Biochemist: An arginine stands amid the small and nonpolar side chains of this site. What is it part of?

Structural biologist: A Gcp-like domain-containing protein from Candidatus Falkowbacteria, our target, here facing a 72-residue helical minibinder. Every structure and binding outcome is a prediction, with no measured affinity behind it.

Biochemist: The target sequence is: MNLVIATENNKYFAVGLGGRKLQSFEILEERYQQSERLLDEIEKIIKKDKNELSDLGRIIVVIGPGDFSALRIGVATANALAYSLGIEVVGVRLNTWWLYLSYEQRLKKVWKVGLRQAQADTSKVKWVEPEYGREPNIG

The starting binder is: MSDEEKEAEEIVEKGLVKEFKKNFKELEEEVEFVEKHVSSPELKEFLLEQIRKERKAFSILYNLVKEKAEQQ

Predicted structure:
Amino acid sequence: MNLVIATENNKYFAVGLGGRKLQSFEILEERYQQSERLLDEIEKIIKKDKNELSDLGRIIVVIGPGDFSALRIGVATANALAYSLGIEVVGVRLNTWWLYLSYEQRLKKVWKVGLRQAQADTSKVKWVEPEYGREPNIG
Amino acid sequence: MSDEEKEAEEIVEKGLVKEFKKNFKELEEEVEFVEKHVSSPELKEFLLEQIRKERKAFSILYNLVKEKAEQQ
């Protein structure tokens, strides 16, 4: 079972759960909610599907481009959970064209790419870092 | 667990701890920046509150990493 996390900006965040296909997801379009609500929403989506954290086999997380401070919480959450559970984490870069998609459709693209990257990469990546985004508004 | 597996897990743990310490330092620098350069009291309080929330979230995540590391 796979978990997907997207926090590339401060306008929203998304979590999703599924196997071969993205089956359940939540899009929260409220500014600055990642830090406060991300872990709770992950727990809720897993419980809603009658699963447990121990059922996870992989975490997919957006690593950029985007707002560095927003990406940081999503990446740290993915890394900490993956380490705690002993599972792999897959970092996905957003395609520029996906920024014109709805958040739901963007999450579906992240899901598909993340699974393809996991299948192609035999190294079993243990943690990821956020990639460089635009920085001028944060200092 | 083999010796190679123990070494690999130790490297990952040290890398994660280092990244969390870097994140905490970044948050401290952001507080300093906001306090020094943001003149609007309303904007300043809003930004400091977001940083406090982020720090709390990182503390929870860091504890997860430390608890797992202590099991080994």
């Amino acid at each position: 079972m796979n978990l997907v996390i997207a926090t590339e900006n401060n306008k929203y965040f998304a979590v999703g759960l599924g196997g071969r296909k993205l089956q359940s997801f939540e899009i929260l379009e409220e500014r600055y909610q990642q830090s406060e609500r991300l872990l709770d929403e992950i727990e809720k989506i897993i419980k809603k599907d009658k699963n447990e954290l121990s059922d996870l086999g992989r975490i997919i997380v957006v690593i950029g481009p985007g707002d560095f401070s927003a990406l940081r919480i999503g990446v740290a959450t993915a890394n900490a959970l993956a380490y705690s559970l002993g599972i792999e984490v897959v970092g996905v870069r957003l395609n520029t064209w996906w920024l014109y998609l709805s958040y739901e459709q963007r999450l579906k693209k992240v899901w598909k790419v993340g699974l393809r990257q996991a299948q192609a990469d035999t190294s079993k990546v243990k943690w990821v870092e956020p990639e460089y985004g635009r920085e001028p508004n944060i200092g | 667990m083999s010796d190679e597996e123990k070494e690999a897990e130790e490297i990952v743990e040290k890398g994660l701890v280092k990244e969390f310490k870097k994140n905490f330092k970044e948050l401290e620098e952001e507080v300093e920046f906001v306090e020094k350069h943001v003149s609007s009291p309303e904007l300043k309080e809003f930004l400091l509150e977001q940083i406090r929330k982020e720090r709390k979230a990182f503390s929870i995540l860091y504890n997860l990493v430390k608890e797992k590391a202590e099991q080994q």

Each replacement is made in the incumbent, the best binder so far. Binder L16 rests on the target's N79, Y83 and W127. Is L16Y predicted to bind worse?

Structural biologist: Yes, far worse. Tyrosine keeps those neighbours and hydrogen-bonds to the target backbone at N79 and K126, but binder E13 loses its contact with Y83. The larger, more polar ring may fit poorly here.

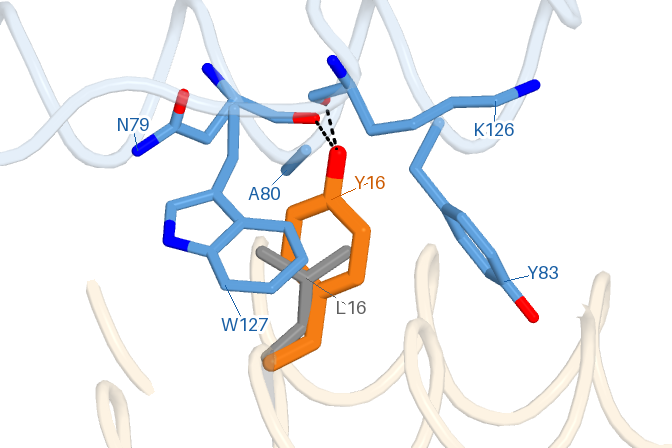
L16Y beside target N79, Y83, K126 and W127, with the old side chain gray, the new one orange and target residues blue. These views use one predicted model apiece and draw its polar contacts as dashes; only those that persist from model to model count as bonds in the text.

Biochemist: Binder A57, in helix 2, touches target S35. Does predicted binding get worse or better with A57L?

Structural biologist: Better, and this becomes the incumbent. Leucine also reaches target L39, while binder E54 gains contact with target I73. It probably fills nonpolar space that alanine leaves empty.

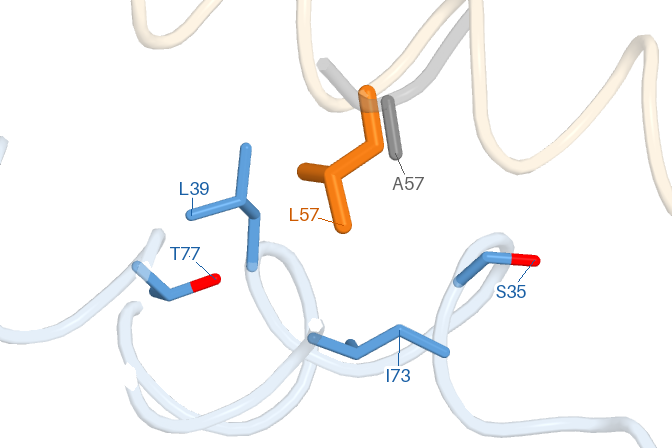
A57L with target S35, L39, I73 and T77.

Biochemist: Binder L16 meets target N79, Y83 and W127; E19 meets W127; and L61 meets L39, A76, T77 and A80. Your verdict on L16W, E19T and L61R: a predicted help, a hindrance, or neither?

Structural biologist: A large hindrance. No reliable bound arrangement emerges. Burying arginine's charge in a largely nonpolar patch could be costly, as could crowding position 16, but the causes can't be separated.

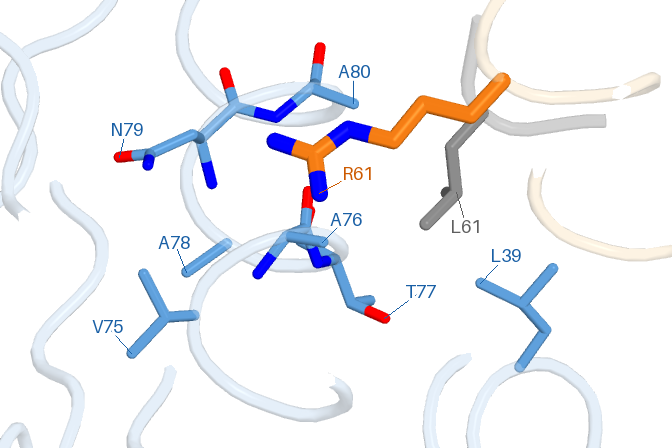
L61R laid onto the earlier design's pose, near target L39, A76, T77 and A80.

Biochemist: Binder N23 lies against the site's arginine, R72. Up, down, or flat: predicted binding after N23F?

Structural biologist: Flat, so the incumbent stays. The ring keeps R72 and adds target A76 and P130, yet the extra contact brings no clear benefit.

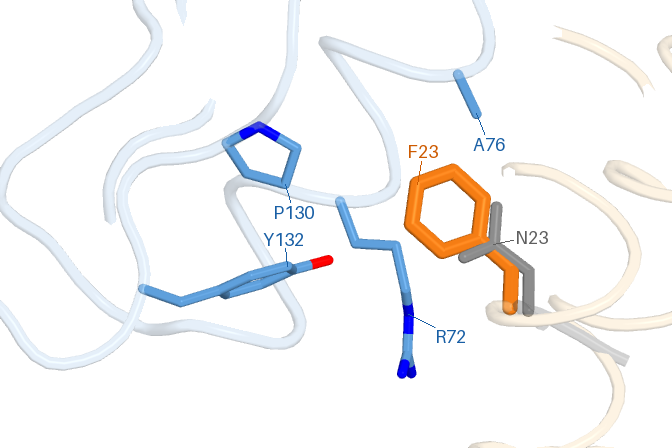
N23F with target R72, A76, P130 and Y132.

Biochemist: Binder F20 covers target A76 and A80, F46 meets Y32, and A69 grazes Y83. Is the F20V, F46V, A69L variant expected to bind worse?

Structural biologist: Yes, far worse. L69 settles against Y83, but neither valine holds a steady target contact. Valine is probably too short to stand in for the rings, though neither loss is isolated.

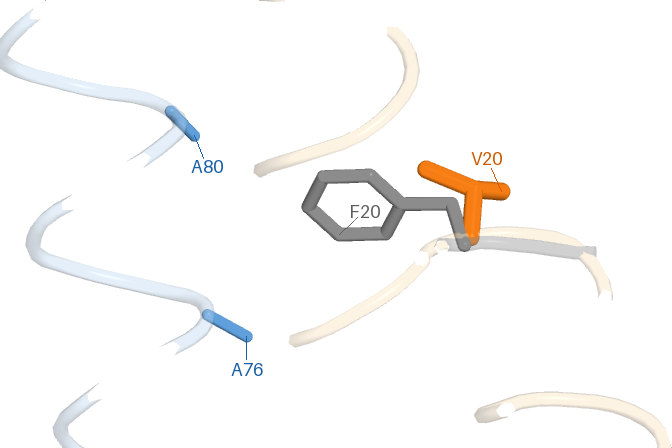
F20V with target A76 and A80.

Biochemist: Binder E30 and E54 form salt bridges with target R72, E54 also touches I73, and E29 has no steady partner. Does modelled binding get worse or better with E29W, E30W and E54L?

Structural biologist: Worse. W30 finds target I138, L54 meets S35 and I73, and W29 finds nothing lasting. Both salt bridges disappear, and the new nonpolar contacts probably can't compensate.

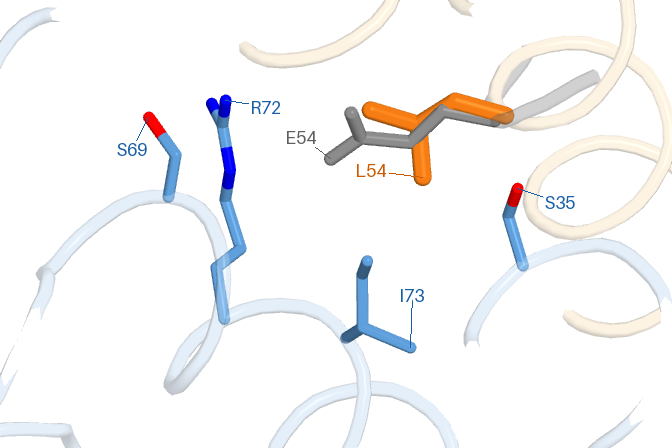
E54L with target S35, S69, R72 and I73.

Biochemist: Binder E26 leans on target F68 and also pairs with R72. Is E26Q a predicted help, a hindrance, or neither?

Structural biologist: Neither, really. Glutamine keeps F68 and hydrogen-bonds to R72. With reach preserved and two other glutamates on the arginine, this charge seems dispensable.

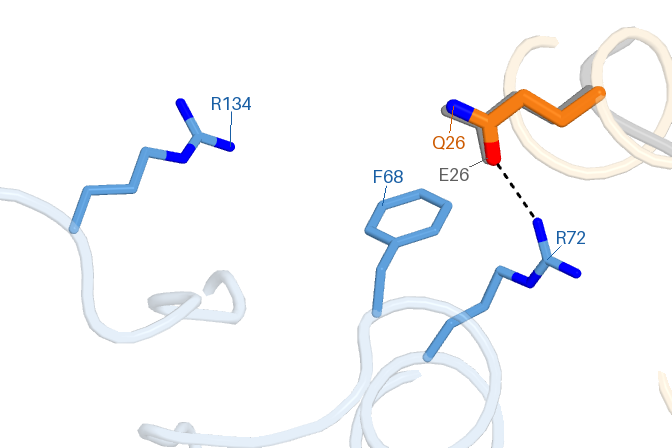
E26Q with target F68, R72 and R134.

Biochemist: Binder V12 touches target V125, K126 and W127; E19 sits on W127, near the like-charged E129; and L64 brushes L81 and S84. Up, down, or flat in the predictions after V12T, E19M and L64M?

Structural biologist: Up, and all three carry forward. T12 meets target Y83, K126 and W127, M19 meets A76 and N79, and M64 rests on L81. Relieved charge repulsion and closer packing may both contribute.

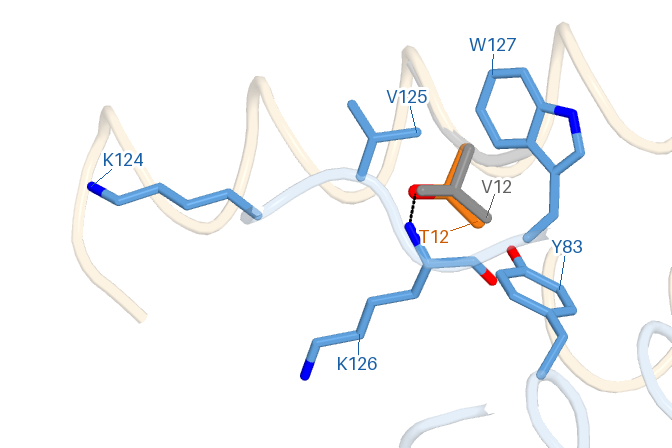
V12T with target Y83, V125, K126 and W127.

Biochemist: In this incumbent, binder N23 still touches target R72. Is N23F now predicted to bind worse?

Structural biologist: No, about equally, so it isn't kept. It again adds target A76 and P130, while binder F20 loses A80, perhaps offsetting any gain.

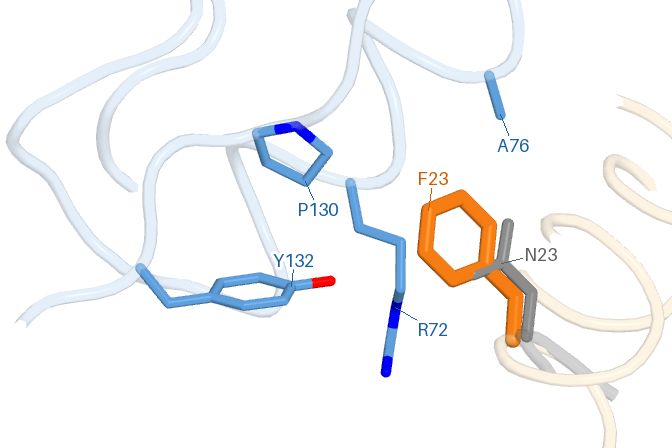
N23F beside target R72, A76 and P130.

Biochemist: Binder M19 meets target A76 and N79, E30 pairs with R72, and A69 skims Y83. Should we expect worse or better binding with M19F, E30Y and A69V?

Structural biologist: Worse, most likely. F19 meets target V75 and A76, and V69 meets Y83, but Y30 only grazes S69 and R72. The lost salt bridge is one suspect; binder F20 also loses A80, and N23 loses R72.

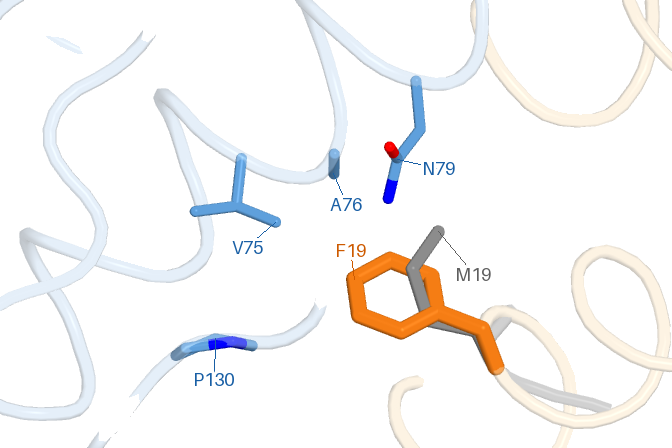
M19F with target V75, A76, N79 and P130.

Biochemist: Binder E9 and E13 rest on target Y83, E9 with a hydrogen bond, while Q72 at the binder's tip hardly reaches it. What is the computed verdict on E9N, E13G and Q72N: help, hindrance, or neither?

Structural biologist: Neither, and the incumbent stands. All three new residues only brush Y83, which suggests the two glutamates contribute little overall.

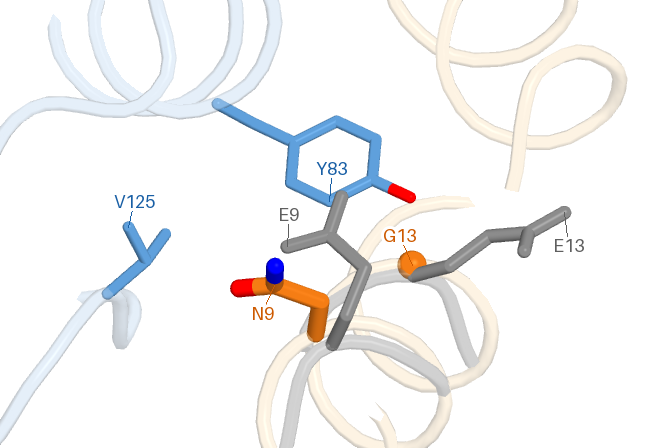
E9N and E13G with target Y83 and V125.

Biochemist: Binder T12 touches target Y83, K126 and W127; N23 touches R72; and E26 holds F68 and R72. Predicted binding after T12V, N23Q and E26D: up, down, or flat?

Structural biologist: Down. V12 keeps the same partners, but Q23 and D26 barely reach R72, and D26 lets go of F68. Aspartate may be too short despite its charge, though it isn't tried alone.

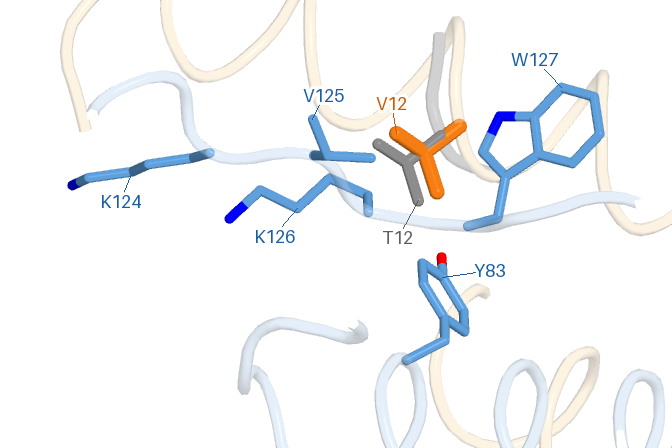
T12V with target Y83, K126 and W127.

Biochemist: Binder E9 hydrogen-bonds to target Y83, E26 holds F68 and R72, and K53 forms a salt bridge with E36. Is the E9D, E26R, K53Y variant modelled to bind worse?

Structural biologist: Yes, worse. D9 leaves Y83, R26 retains only F68, and Y53 lies on target S35 and E36 without a charge pair. Two salt bridges go, and a positive charge arrives near R72; either could hurt.

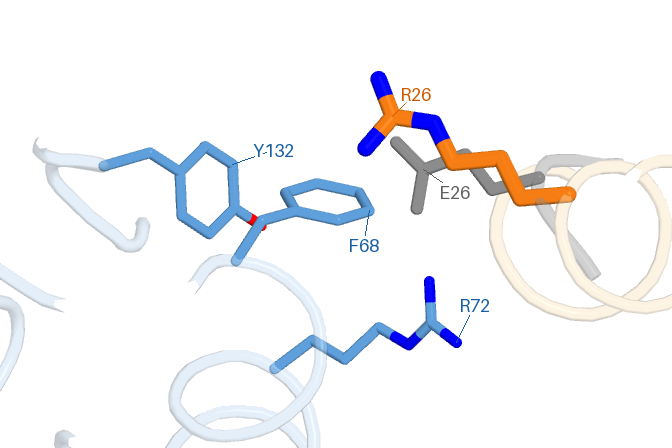
E26R with target F68, R72 and Y132.

Biochemist: Binder E9 and E13 still rest on target Y83, and G15 scarcely touches W127. Does predicted binding get worse or better with E9L, E13G and G15A?

Structural biologist: Better, giving a new incumbent. L9 lies against Y83 with a backbone hydrogen bond, G13 barely reaches it, and A15 meets W127. Since E13G also appears in a neutral variant, the gain plausibly comes from nonpolar contact with those rings, or from alanine steadying the helix.

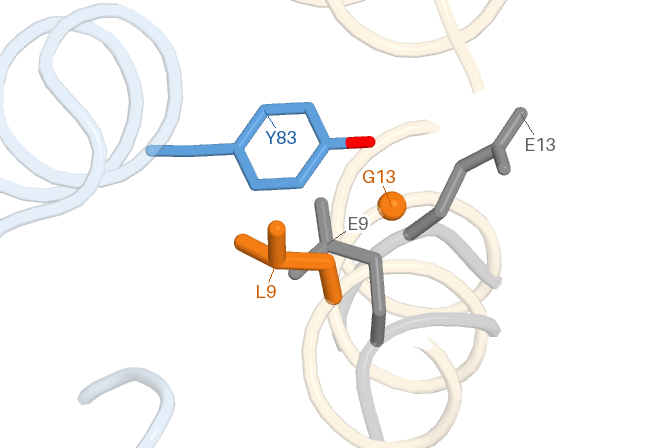
E9L and E13G with target Y83.

Biochemist: Binder N23 remains against target R72. On this background, is N23F an expected help, a hindrance, or neither?

Structural biologist: Neither, so asparagine stays. The ring meets R72 and A76, and binder K22 gains a hydrogen bond to target Y132. The contacts don't explain why nothing improves.

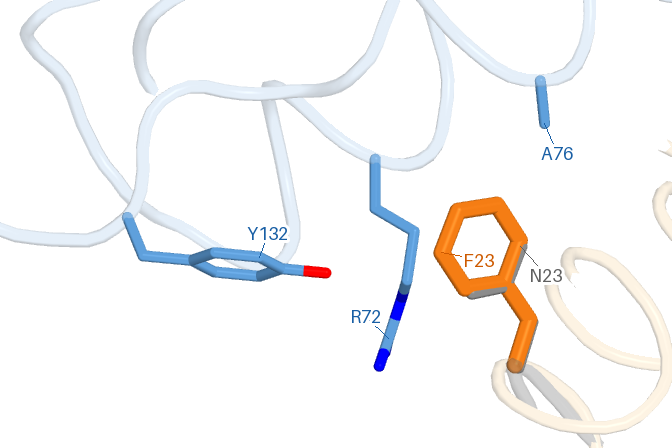
N23F with target R72, A76 and Y132.

Biochemist: Binder N23 touches target R72, E26 holds F68 and R72, and Q50 touches Y32. Up, down, or flat for computed binding after N23F, E26Q and Q50L?

Structural biologist: Flat, leaving the incumbent in place. F23 adds target A76, Q26 trades its salt bridge for a hydrogen bond, and L50 keeps Y32. The main partners persist, which may explain the tolerance.

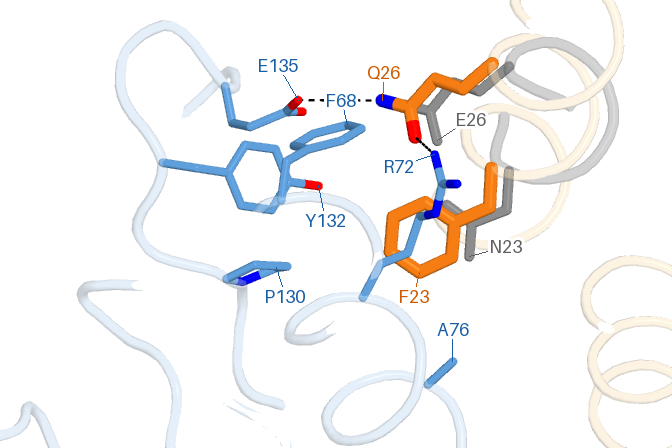
E26Q and N23F with target F68, R72, A76 and P130.

Biochemist: Which design is best overall?

Structural biologist: The one carrying E9L, V12T, E13G, G15A, E19M, A57L and L64M. It is predicted to bind far better than the start, with a confidently modelled interface.

Its sequence is: MSDEEKEALEITGKALVKMFKKNFKELEEEVEFVEKHVSSPELKEFLLEQIRKERKLFSILYNMVKEKAEQQ

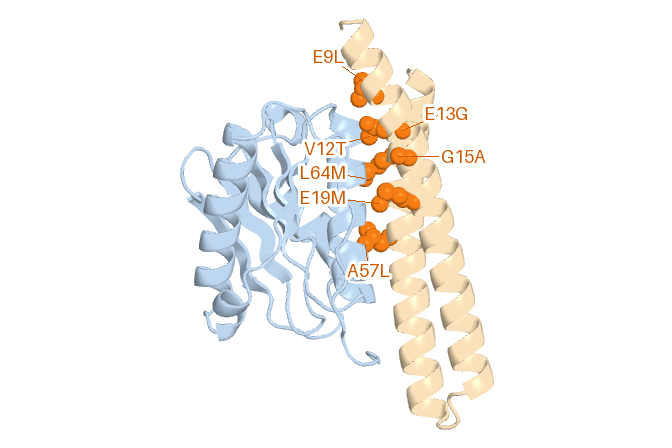
The final complex, target pale blue and binder pale orange, with side chains that differ from the start as orange spheres.

Biochemist: What does this target want from a binder?

Structural biologist: The predictions favor a nonpolar core, with binder F20, L57, F58 and L61 covering target L39, I73, A76 and A80, flanked by F46 on Y32 and M64 on L81. Around target Y83 and W127, they favor modest, uncharged side chains: binder L9, T12, A15 and L16, with methionine at 19 near target E129.

They also favor matched charges: binder E30 and E54 for target R72, binder K53 for target E36, and glutamate or glutamine at binder position 26. Phenylalanine at 23 adds contact without predicted benefit.

They argue against large aromatics at binder position 16 and, less certainly because these replacements come in groups, against shrinking F20 and F46, putting a charge at 61, shortening 26 or reversing its charge, and trading the salt bridges for bulk.